# Antibody variants against a Methanosarcina DUF2769 domain-containing protein

The target is a DUF2769 domain-containing protein from Methanosarcina: MGRDSSTKEKGSVTHGNKNITSEKCTDFTVPYVGENISRCKCPECPVQADSPCAQDKIKSSREAMEYMPAGDIPYPEYIPGVYCAKGKSQCKDLNFDRQCICDSCDVWKEYGLKDADPNNHFCQHGRAT

The starting antibody Fv, numbered sequentially along each chain: VH: QITLKESGPTLVKPTQTLTLTCTFSGFSLSKSFVLVSWIRQPPGKALEWLASIDLFDRKFNNPSLKSRLTVTKDTSKNQVVLTMTNMDPVDTATYYCARANLTQSALQALDIWGQGTLVTVSS VL: DIQMTQSPSSLSTSVGDRVTITCRASQDISDELAWYQQKPGKAPKLLIYAADNLASGVASRFSGSGSGTDFTFTISSLQPEDVATYFCQQVDIKSRTFGQGTKLEIK

The predicted pose of the binder on its target:
Amino acid sequence: MGRDSSTKEKGSVTHGNKNITSEKCTDFTVPYVGENISRCKCPECPVQADSPCAQDKIKSSREAMEYMPAGDIPYPEYIPGVYCAKGKSQCKDLNFDRQCICDSCDVWKEYGLKDADPNNHFCQHGRAT
Amino acid sequence: QITLKESGPTLVKPTQTLTLTCTFSGFSLSKSFVLVSWIRQPPGKALEWLASIDLFDRKFNNPSLKSRLTVTKDTSKNQVVLTMTNMDPVDTATYYCARANLTQSALQALDIWGQGTLVTVSS
Amino acid sequence: DIQMTQSPSSLSTSVGDRVTITCRASQDISDELAWYQQKPGKAPKLLIYAADNLASGVASRFSGSGSGTDFTFTISSLQPEDVATYFCQQVDIKSRTFGQGTKLEIK
């Protein structure tokens, strides 16, 4: 859930991960849940492509996810993605000059992150607020 | 059906290096979100955490023993290895390996332990 | 480095009694605490994780509570098979400090 960002004057802003109203939205919290992990484009992002740190994590976590029991999710630090939900990458060798692809990510679109701060490069700047 | 077994020497002389191996059956280290820990227990005394290694080969050592401990993982053999240098009689203990699932349902507790191996350090 | 102080160090009580063991962390550890049972000659067995969650297959007479720095482990009605040493543990990935243990015996 989450909210479209809007600056229109309406009733009170609700804190929530699933409320949909058409007034201004200042809650850009992305839930750390299986659906968002599976939709995340960070594993395919050029920013991570040449990082041995990130690529090792992407390979290891992909293999471990294939064998994970349904309905369970790993702790956030073991997923090399959804940085919009959890904060900066722990990898020190990301190439931030490469193209960020957040604008092609369904999570980014659903939670209106174009209007958040930061609004892209969450792996570098931290989670959306 | 998941088991861990410690193996290595049962008698070590002071100043020698101890090498212990933890072998896993019933799951794959390379395909599981797990943390593997080594714990020791001197006879009649408390449990002491030694070192851990996770899916990404991040290594975590007890600060009081940090310079003496090395933990490594060999996923091709489904094994985790502990090396502890400069052994002393006070290091006589039962050594355990144990694992934690690093998933929301398991919350990092050590849910499966090996049977332990007694290591005696004596001249 | 976090210390875990467990109390009492030993306890002797009767079958059917309520048993309470406490564990105090030197710093706030949120709910990142586990309780283990260890019988003589055996490896520890997980009873409680995340302070108050019962591990799979563990009898309902065991429970845990607390958060922050003060934690409590309870056996609601002591059974003969509960004679063991009990340990608390901080379960943070970077620090996994155990309490010194509580030896439980039956009078």
């Amino acid at each position: 859930m989450g909210r479209d960002s809007s600056t229109k004057e309406k009733g009170s802003v609700t804190h929530g991960n699933k409320n949909i109203t058409s007034e201004k939205c200042t809650d850009f919290t992305v839930p750390y849940v299986g659906e968002n992990i599976s939709r995340c484009k960070c594993p395919e992002c050029p920013v991570q492509a040449d990082s041995p740190c990130a690529q090792d994590k992407i390979k290891s976590s992909r293999e471990a996810m294939e064998y994970m029991p349904a309905g369970d999710i790993p702790y956030p630090e073991y997923i090399p993605g959804v940085y919009c939900a959890k904060g900066k990458s722990q990898c020190k060798d990301l190439n931030f000059d490469r193209q960020c692809i957040c604008d092609s990510c369904d999570v980014w679109k659903e939670y209106g992150l174009k209007d958040a701060d930061p609004n892209n490069h969450f792996c570098q700047h931290g989670r959306a607020t | 059906q998941i088991t861990l077994k410690e193996s290595g020497p049962t008698l070590v002389k002071p100043t020698q290096t101890l090498t212990l191996t933890c072998t896993f059956s019933g799951f794959s280290l390379s395909k599981s979100f797990v943390l593997v820990s080594w714990i020791r227990q001197p006879p009649g005394k408390a449990l002491e955490w030694l070192a851990s290694i996770d899916l990404f080969d991040r290594k975590f050592n007890n600060p009081s023993l940090k310079s003496r401990l090395t933990v490594t993982k060999d996923t091709s053999k489904n094994q985790v290895v502990l090396t502890m240098t400069n052994m002393d009689p006070v290091d006589t203990a039962t050594y355990y390996c144990a694992r934690a699932n690093l998933t929301q349902s398991a919350l990092q507790a050590l849910d499966i332990w090996g049977q332990g191996t007694l290591v005696t350090v004596s001249s | 480095d976090i210390q875990m102080t467990q109390s009492p160090s030993s306890l002797s009580t009767s079958v059917g009694d309520r048993v309470t063991i406490t564990c105090r962390a030197s710093q706030d550890i949120s709910d990142e605490l586990a309780w283990y049972q260890q019988k003589p000659g055996k490896a520890p067995k997980l009873l409680i994780y995340a302070a108050d969650n019962l591990a799979s297959g563990v009898a309902s007479r065991f429970s845990g509570s607390g958060s922050g720095t003060d934690f409590t482990f309870t056996i609601s009605s002591l059974q003969p098979e509960d004679v063991a040493t009990y340990f608390c543990q901080q379960v943070d990935i970077k620090s996994r400090t155990f309490g010194q243990g509580t030896k439980l015996e039956i009078k």

All structures and effects on binding here are computed, not measured.

## Design 1: heavy-chain aspartate 54 to isoleucine, serine 105 to leucine, leucine 107 to valine

These swaps are predicted to be very harmful. In the starting baseline, Asp54 in CDR-H2 hydrogen-bonds to target Tyr78, while in CDR-H3, Ser105 bonds to target Asp72 and the Leu107 backbone to target Tyr75. The variant cannot be placed reliably. Losing two polar side chains may be responsible, but no swap is isolated.

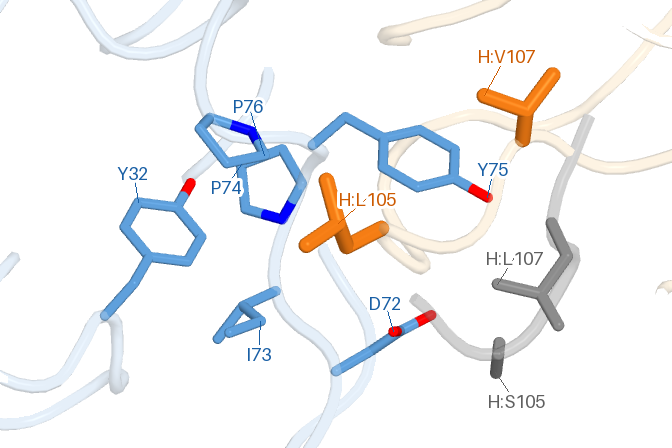
Heavy-chain serine 105 to leucine and leucine 107 to valine on the baseline pose, old side chains gray and new orange, with target residues including Asp72 and Tyr75 blue. Throughout, dashed lines are the polar contacts of just the one model drawn; the text counts only contacts that most of the models share.

## Design 2: heavy-chain glutamine 108 to asparagine

This CDR-H3 swap is predicted to be harmless but no help, so the baseline stays. Gln108 rests against target Tyr75, whereas the shorter asparagine makes no lasting contact. That packing seems to contribute little here.

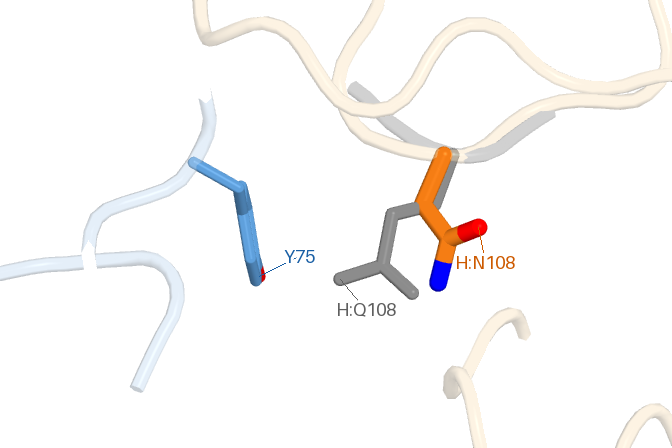
Heavy-chain glutamine 108 to asparagine, beside target Tyr75.

## Design 3: heavy-chain lysine 31 to asparagine, phenylalanine 33 to methionine, aspartate 54 to tyrosine

By the model, this design is much less likely to bind, and it is dropped. In the baseline's CDR-H1, Lys31 hydrogen-bonds to target Tyr67, and Phe33 nestles among target Ser61, Ala64, Met65, Met68, Pro74 and Tyr78. Replacing both along with Asp54 leaves no trustworthy pose, and the blame cannot be divided.

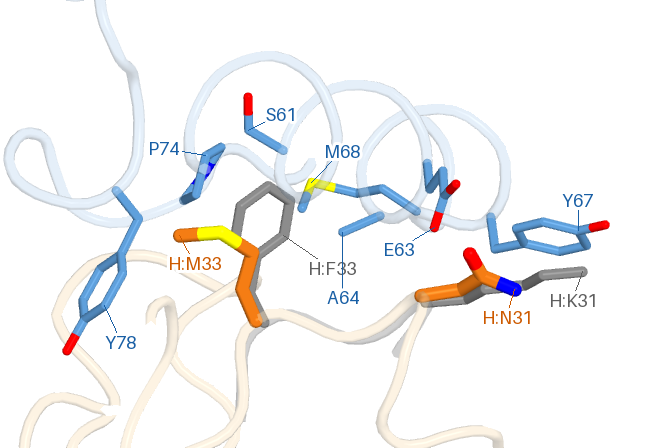
Heavy-chain lysine 31 to asparagine and phenylalanine 33 to methionine, overlaid on the baseline pose near target Tyr67, Met68 and Tyr78.

## Design 4: heavy-chain aspartate 54 to threonine

On its own, this swap is expected to reduce affinity sharply. Asp54 both touches and hydrogen-bonds to target Tyr78, and with threonine the docking becomes uncertain. Threonine can form hydrogen bonds too, so the carboxylate's charge or geometry probably matters. Asp54 stays.

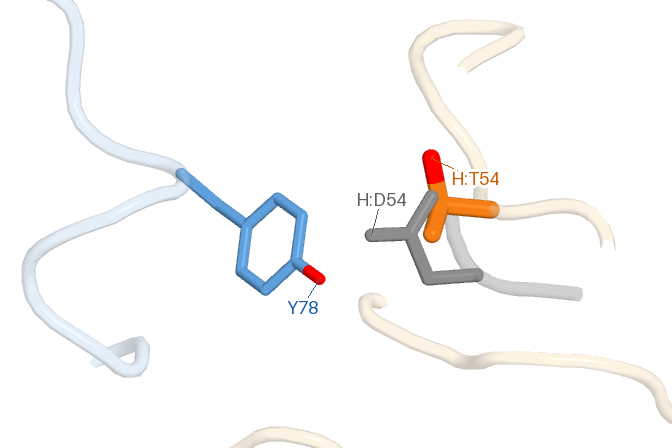
Heavy-chain aspartate 54 to threonine, beside target Tyr78.

## Design 5: heavy-chain lysine 31 to arginine

Predicted affinity hardly moves, and the baseline keeps lysine. Arginine preserves the packing and hydrogen bond with target Tyr67 and also reaches target Glu63. Either long, positive side chain appears to suit this helix.

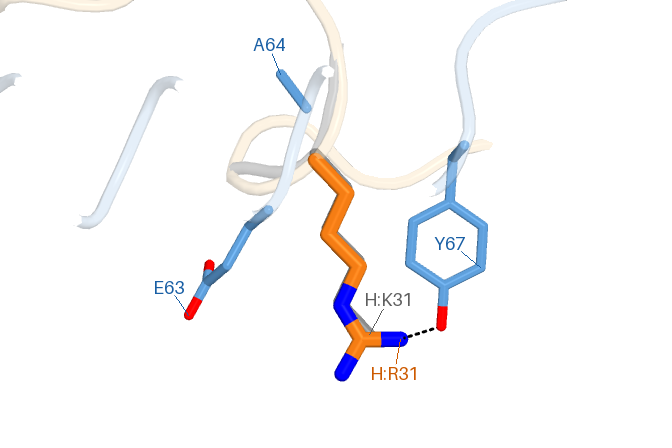
Heavy-chain lysine 31 to arginine, with target Glu63, Ala64 and Tyr67.

## Design 6: heavy-chain serine 105 to threonine

The design is about level with the baseline by the score and is not adopted. Serine bonds to target Asp72 through both backbone and side chain. Threonine keeps the hydroxyl's bond and trades the backbone bond for packing, apparently an even exchange.

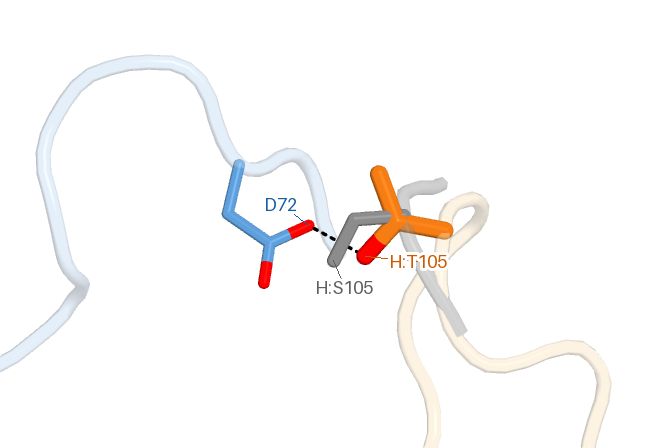
Heavy-chain serine 105 to threonine, beside target Asp72.

## Design 7: heavy-chain phenylalanine 33 to tryptophan

The swap is predicted to destabilize the complex severely and is discarded. Phenylalanine fills a mostly hydrophobic site lined by target Met65, Met68 and Pro74, while tryptophan yields no dependable pose. Being aromatic is evidently not enough, and the larger ring may not fit.

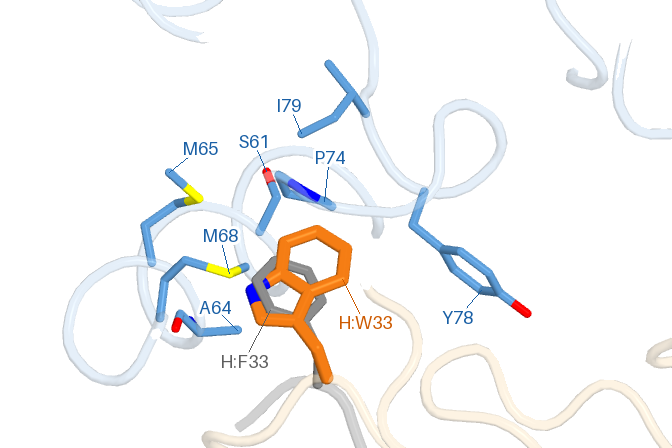
Heavy-chain phenylalanine 33 to tryptophan, among target Met65, Met68, Pro74 and Tyr78.

## Design 8: heavy-chain aspartate 54 to leucine

Leucine is far inferior by the score, so aspartate remains. The two are similar in size, but leucine cannot hydrogen-bond to target Tyr78, and no clear binding mode emerges. As with threonine, the missing carboxylate is the likely cause.

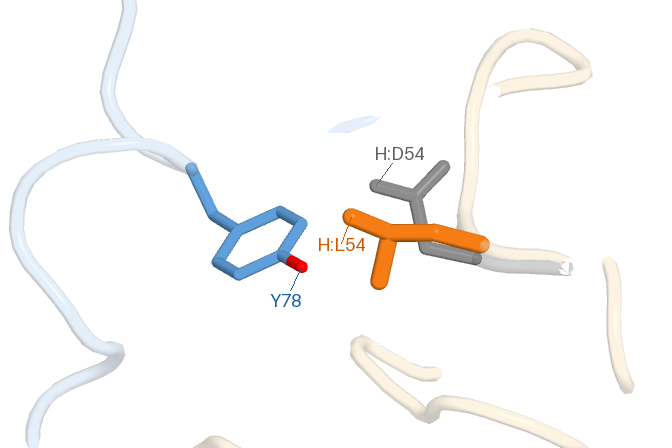
Heavy-chain aspartate 54 to leucine, overlaid on the baseline pose beside target Tyr78.

## Design 9: heavy-chain phenylalanine 56 to tryptophan, glutamine 104 to methionine, glutamine 108 to lysine

Together these are predicted to be neutral, and none is kept. In CDR-H2, Phe56 lies against target Lys57, Ser60 and Tyr78. Tryptophan turns the Ser60 contact into a hydrogen bond and adds target Glu77.

In CDR-H3, Met104 retains the backbone pairing with target Ile73, which needs no particular side chain, and touches target Tyr75, as does Lys108. Heavy-chain Thr103 loses touch with Ile73, so gains and losses may cancel.

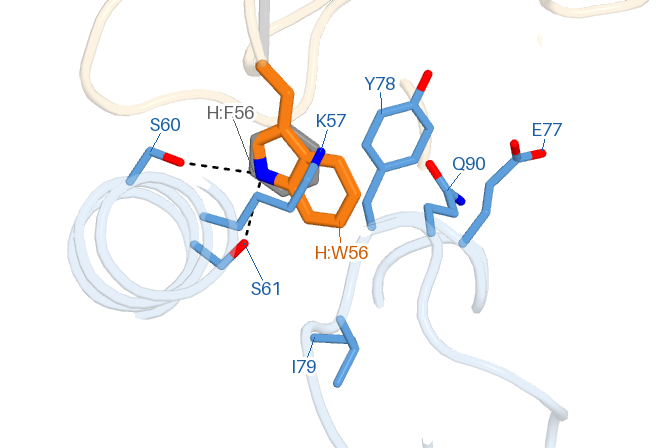
Heavy-chain phenylalanine 56 to tryptophan, with target Lys57, Ser60, Glu77 and Tyr78.

## Design 10: heavy-chain arginine 58 to glutamate

This CDR-H2 charge reversal is expected to enhance affinity and becomes the baseline. Arg58 hydrogen-bonds to target Tyr78 and Gln90, whereas glutamate has no persistent partner. Heavy-chain Thr103 also slips off target Ile73. The contacts do not explain the gain, though a negative charge might better suit a loop that faces target Lys57.

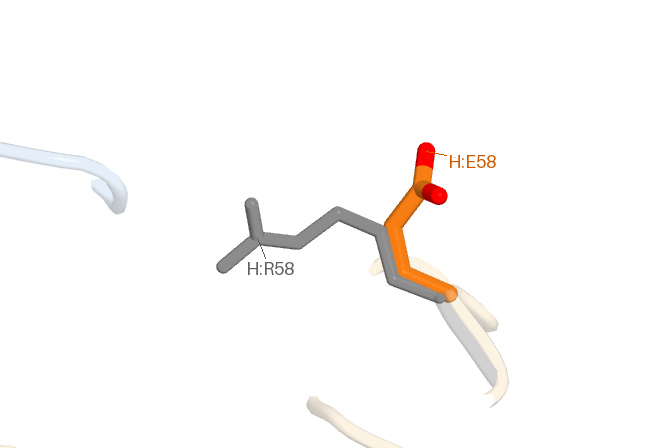
Heavy-chain arginine 58 to glutamate, with the old binder overlaid on the new pose and no target residue close enough to draw.

## Design 11: heavy-chain glutamine 108 to asparagine, light-chain valine 91 to serine

The pair is predicted to be helpful, and both swaps join Glu58 in the baseline. Gln108 has by now no stable hold on the target, but Asn108 packs against target Tyr75 and bonds to it through the backbone. Light-chain position 91, in CDR-L3, makes no regular contact either way.

Elsewhere, light-chain Ile93 meets target Tyr75, heavy-chain Ser30 bonds to target Glu63, and the heavy-chain Gln104 backbone bonds to target Asp72. Since Asn108 alone is neutral in design 2, Ser91 may help indirectly, or Asn108 may depend on its new background.

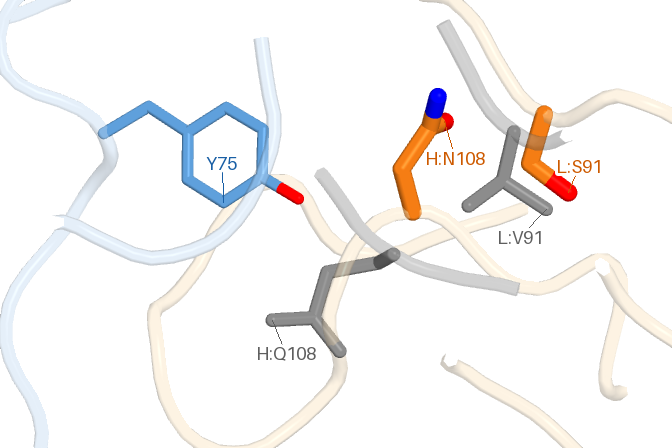
Heavy-chain glutamine 108 to asparagine and light-chain valine 91 to serine, with target Tyr75.

## Design 12: heavy-chain phenylalanine 33 to methionine, phenylalanine 56 to leucine

The model makes this design far less likely to bind, so both rings stay. Met33 gains target Ile79 but loses Ser61 and Met65, and Leu56 loses target Ser60 and Ser61. The antibody shifts, and heavy-chain Lys31 gives up its hydrogen bond to target Tyr67. Flat rings probably fit this helix better, though the swaps' effects cannot be separated.

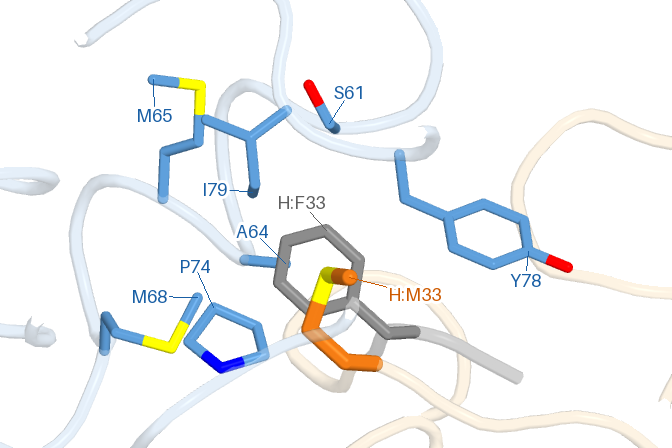
Heavy-chain phenylalanine 33 to methionine, among target Ser61, Met65, Met68 and Ile79.

## Design 13: heavy-chain phenylalanine 33 to lysine

Lysine is predicted to be highly harmful and is rejected. The ring's broad packing gives way to a complex with no settled arrangement. Burying a charge among the target's methionines is probably costly, which again suggests a site matched to phenylalanine in shape and chemistry.

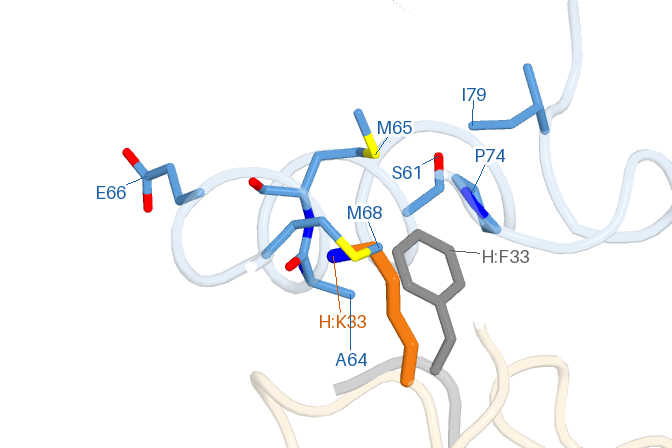
Heavy-chain phenylalanine 33 to lysine, overlaid on the baseline pose near target Met65, Met68 and Pro74.

## Design 14: heavy-chain phenylalanine 56 to tyrosine and leucine 102 to valine, light-chain glutamate 32 to aspartate

These swaps are predicted to stabilize the complex, and all enter the baseline. Tyr56 still lies against target Lys57, Ser60 and Tyr78, giving up Ser61, and its hydroxyl bonds to the Tyr78 backbone. In CDR-H3, Val102 preserves leucine's packing and its backbone pairing with target Tyr75. Asp32 in CDR-L1 just grazes target Gly2 and Arg3, where glutamate has no consistent contact.

Heavy-chain Ser105 also gains packing with target Asp72, while heavy-chain Asn108 loses its bond to Tyr75. The added hydroxyl is a plausible source of the benefit, but it is not tested alone.

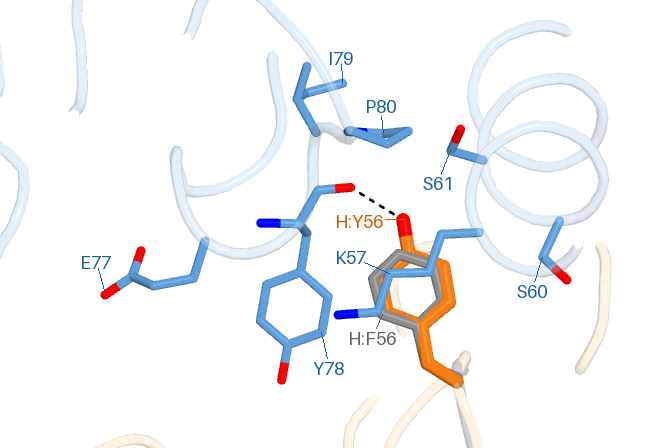
Heavy-chain phenylalanine 56 to tyrosine, with target Lys57, Ser60 and Tyr78.

## Design 15: heavy-chain lysine 31 to glutamine, aspartate 54 to arginine, valine 102 to tryptophan

This combination is expected to reduce affinity greatly, and the baseline stands. The original residues touch target Tyr67, Tyr75 and Tyr78, but the variant's placement is too uncertain to assign contacts. Losing Asp54 could be enough, given designs 4 and 8, and tryptophan may add crowding.

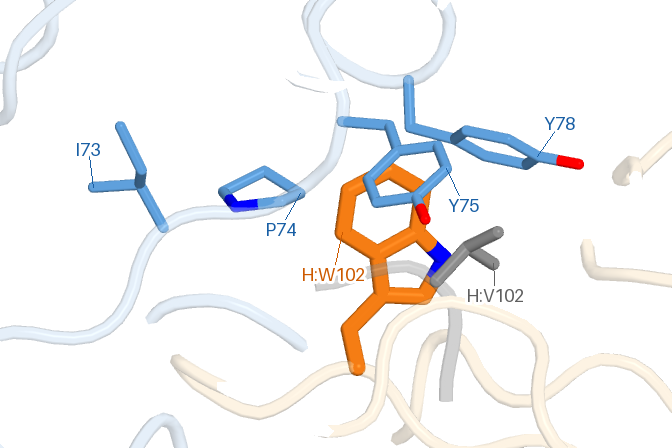
Heavy-chain valine 102 to tryptophan, overlaid on the baseline pose near target Tyr75 and Tyr78.

## Design 16: heavy-chain threonine 103 to valine, light-chain alanine 50 to glutamate

By the score, the pair is far inferior, and neither swap is kept. Thr103 in CDR-H3 hydrogen-bonds to target Asp72. Valine, similar in shape but without a hydroxyl, loses that bond and trades contact with target Met68 for Ile73. Glu50 in CDR-L2 brushes target Tyr75, which alanine does not steadily reach.

The bonds from heavy-chain Ser30 to target Glu63 and heavy-chain Gln104 to Asp72 also disappear. A weakened network around Asp72 is a reasonable explanation, although the new charge may contribute.

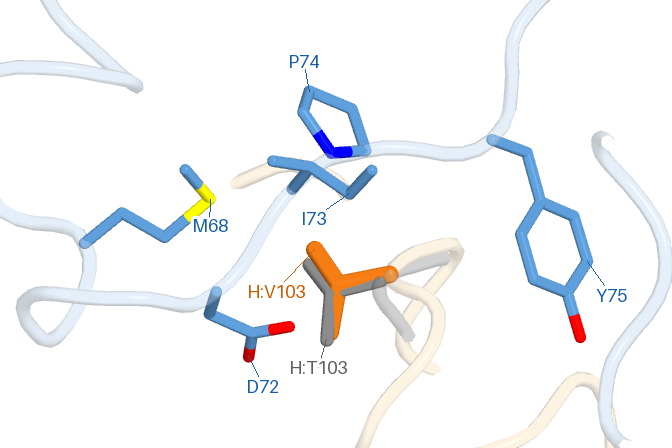
Heavy-chain threonine 103 to valine, with target Met68, Asp72, Ile73 and Pro74.

## What this target wants from a binder

The best overall is design 14, far superior to the start by the score and with a confidently modelled interface. It carries heavy-chain Tyr56, Glu58, Val102 and Asn108, plus light-chain Asp32 and Ser91.

Its sequence: VH: QITLKESGPTLVKPTQTLTLTCTFSGFSLSKSFVLVSWIRQPPGKALEWLASIDLYDEKFNNPSLKSRLTVTKDTSKNQVVLTMTNMDPVDTATYYCARANVTQSALNALDIWGQGTLVTVSS VL: DIQMTQSPSSLSTSVGDRVTITCRASQDISDDLAWYQQKPGKAPKLLIYAADNLASGVASRFSGSGSGTDFTFTISSLQPEDVATYFCQQSDIKSRTFGQGTKLEIK

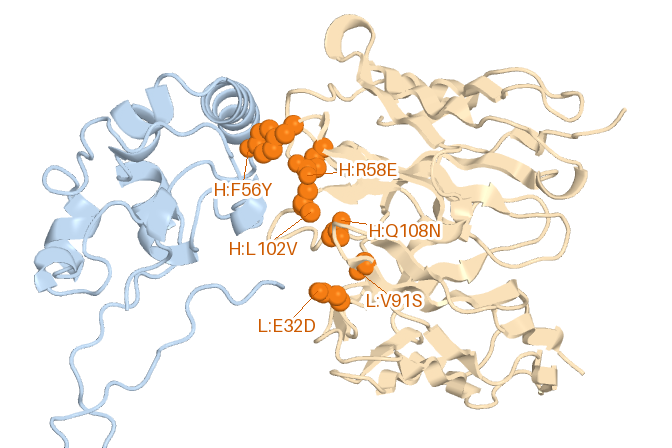
The whole final complex, with the target pale blue, the antibody pale orange and side chains that differ from the start as orange spheres.

The predictions most clearly favor heavy-chain Phe33 in the hydrophobic site around target Met65, Met68 and Pro74, and heavy-chain Asp54 bonded to target Tyr78. With less certainty, they favor an aromatic ring at heavy-chain 56, tyrosine in the best design. At heavy-chain 58 they prefer glutamate to arginine, even without a direct contact.

In the favored heavy-chain CDR-H3, the backbones of residues 102 and 104 pair with target Tyr75 and Ile73, and small hydroxyl side chains at 103 and 105 hold target Asp72. Heavy-chain Asn108 and light-chain Ile93 add packing against Tyr75.

Conservative swaps at heavy-chain 31, 105 and 108 appear tolerable. The predictions argue against enlarging or charging Phe33, replacing the Asp54 carboxylate and, more tentatively, removing the hydroxyls that face target Asp72.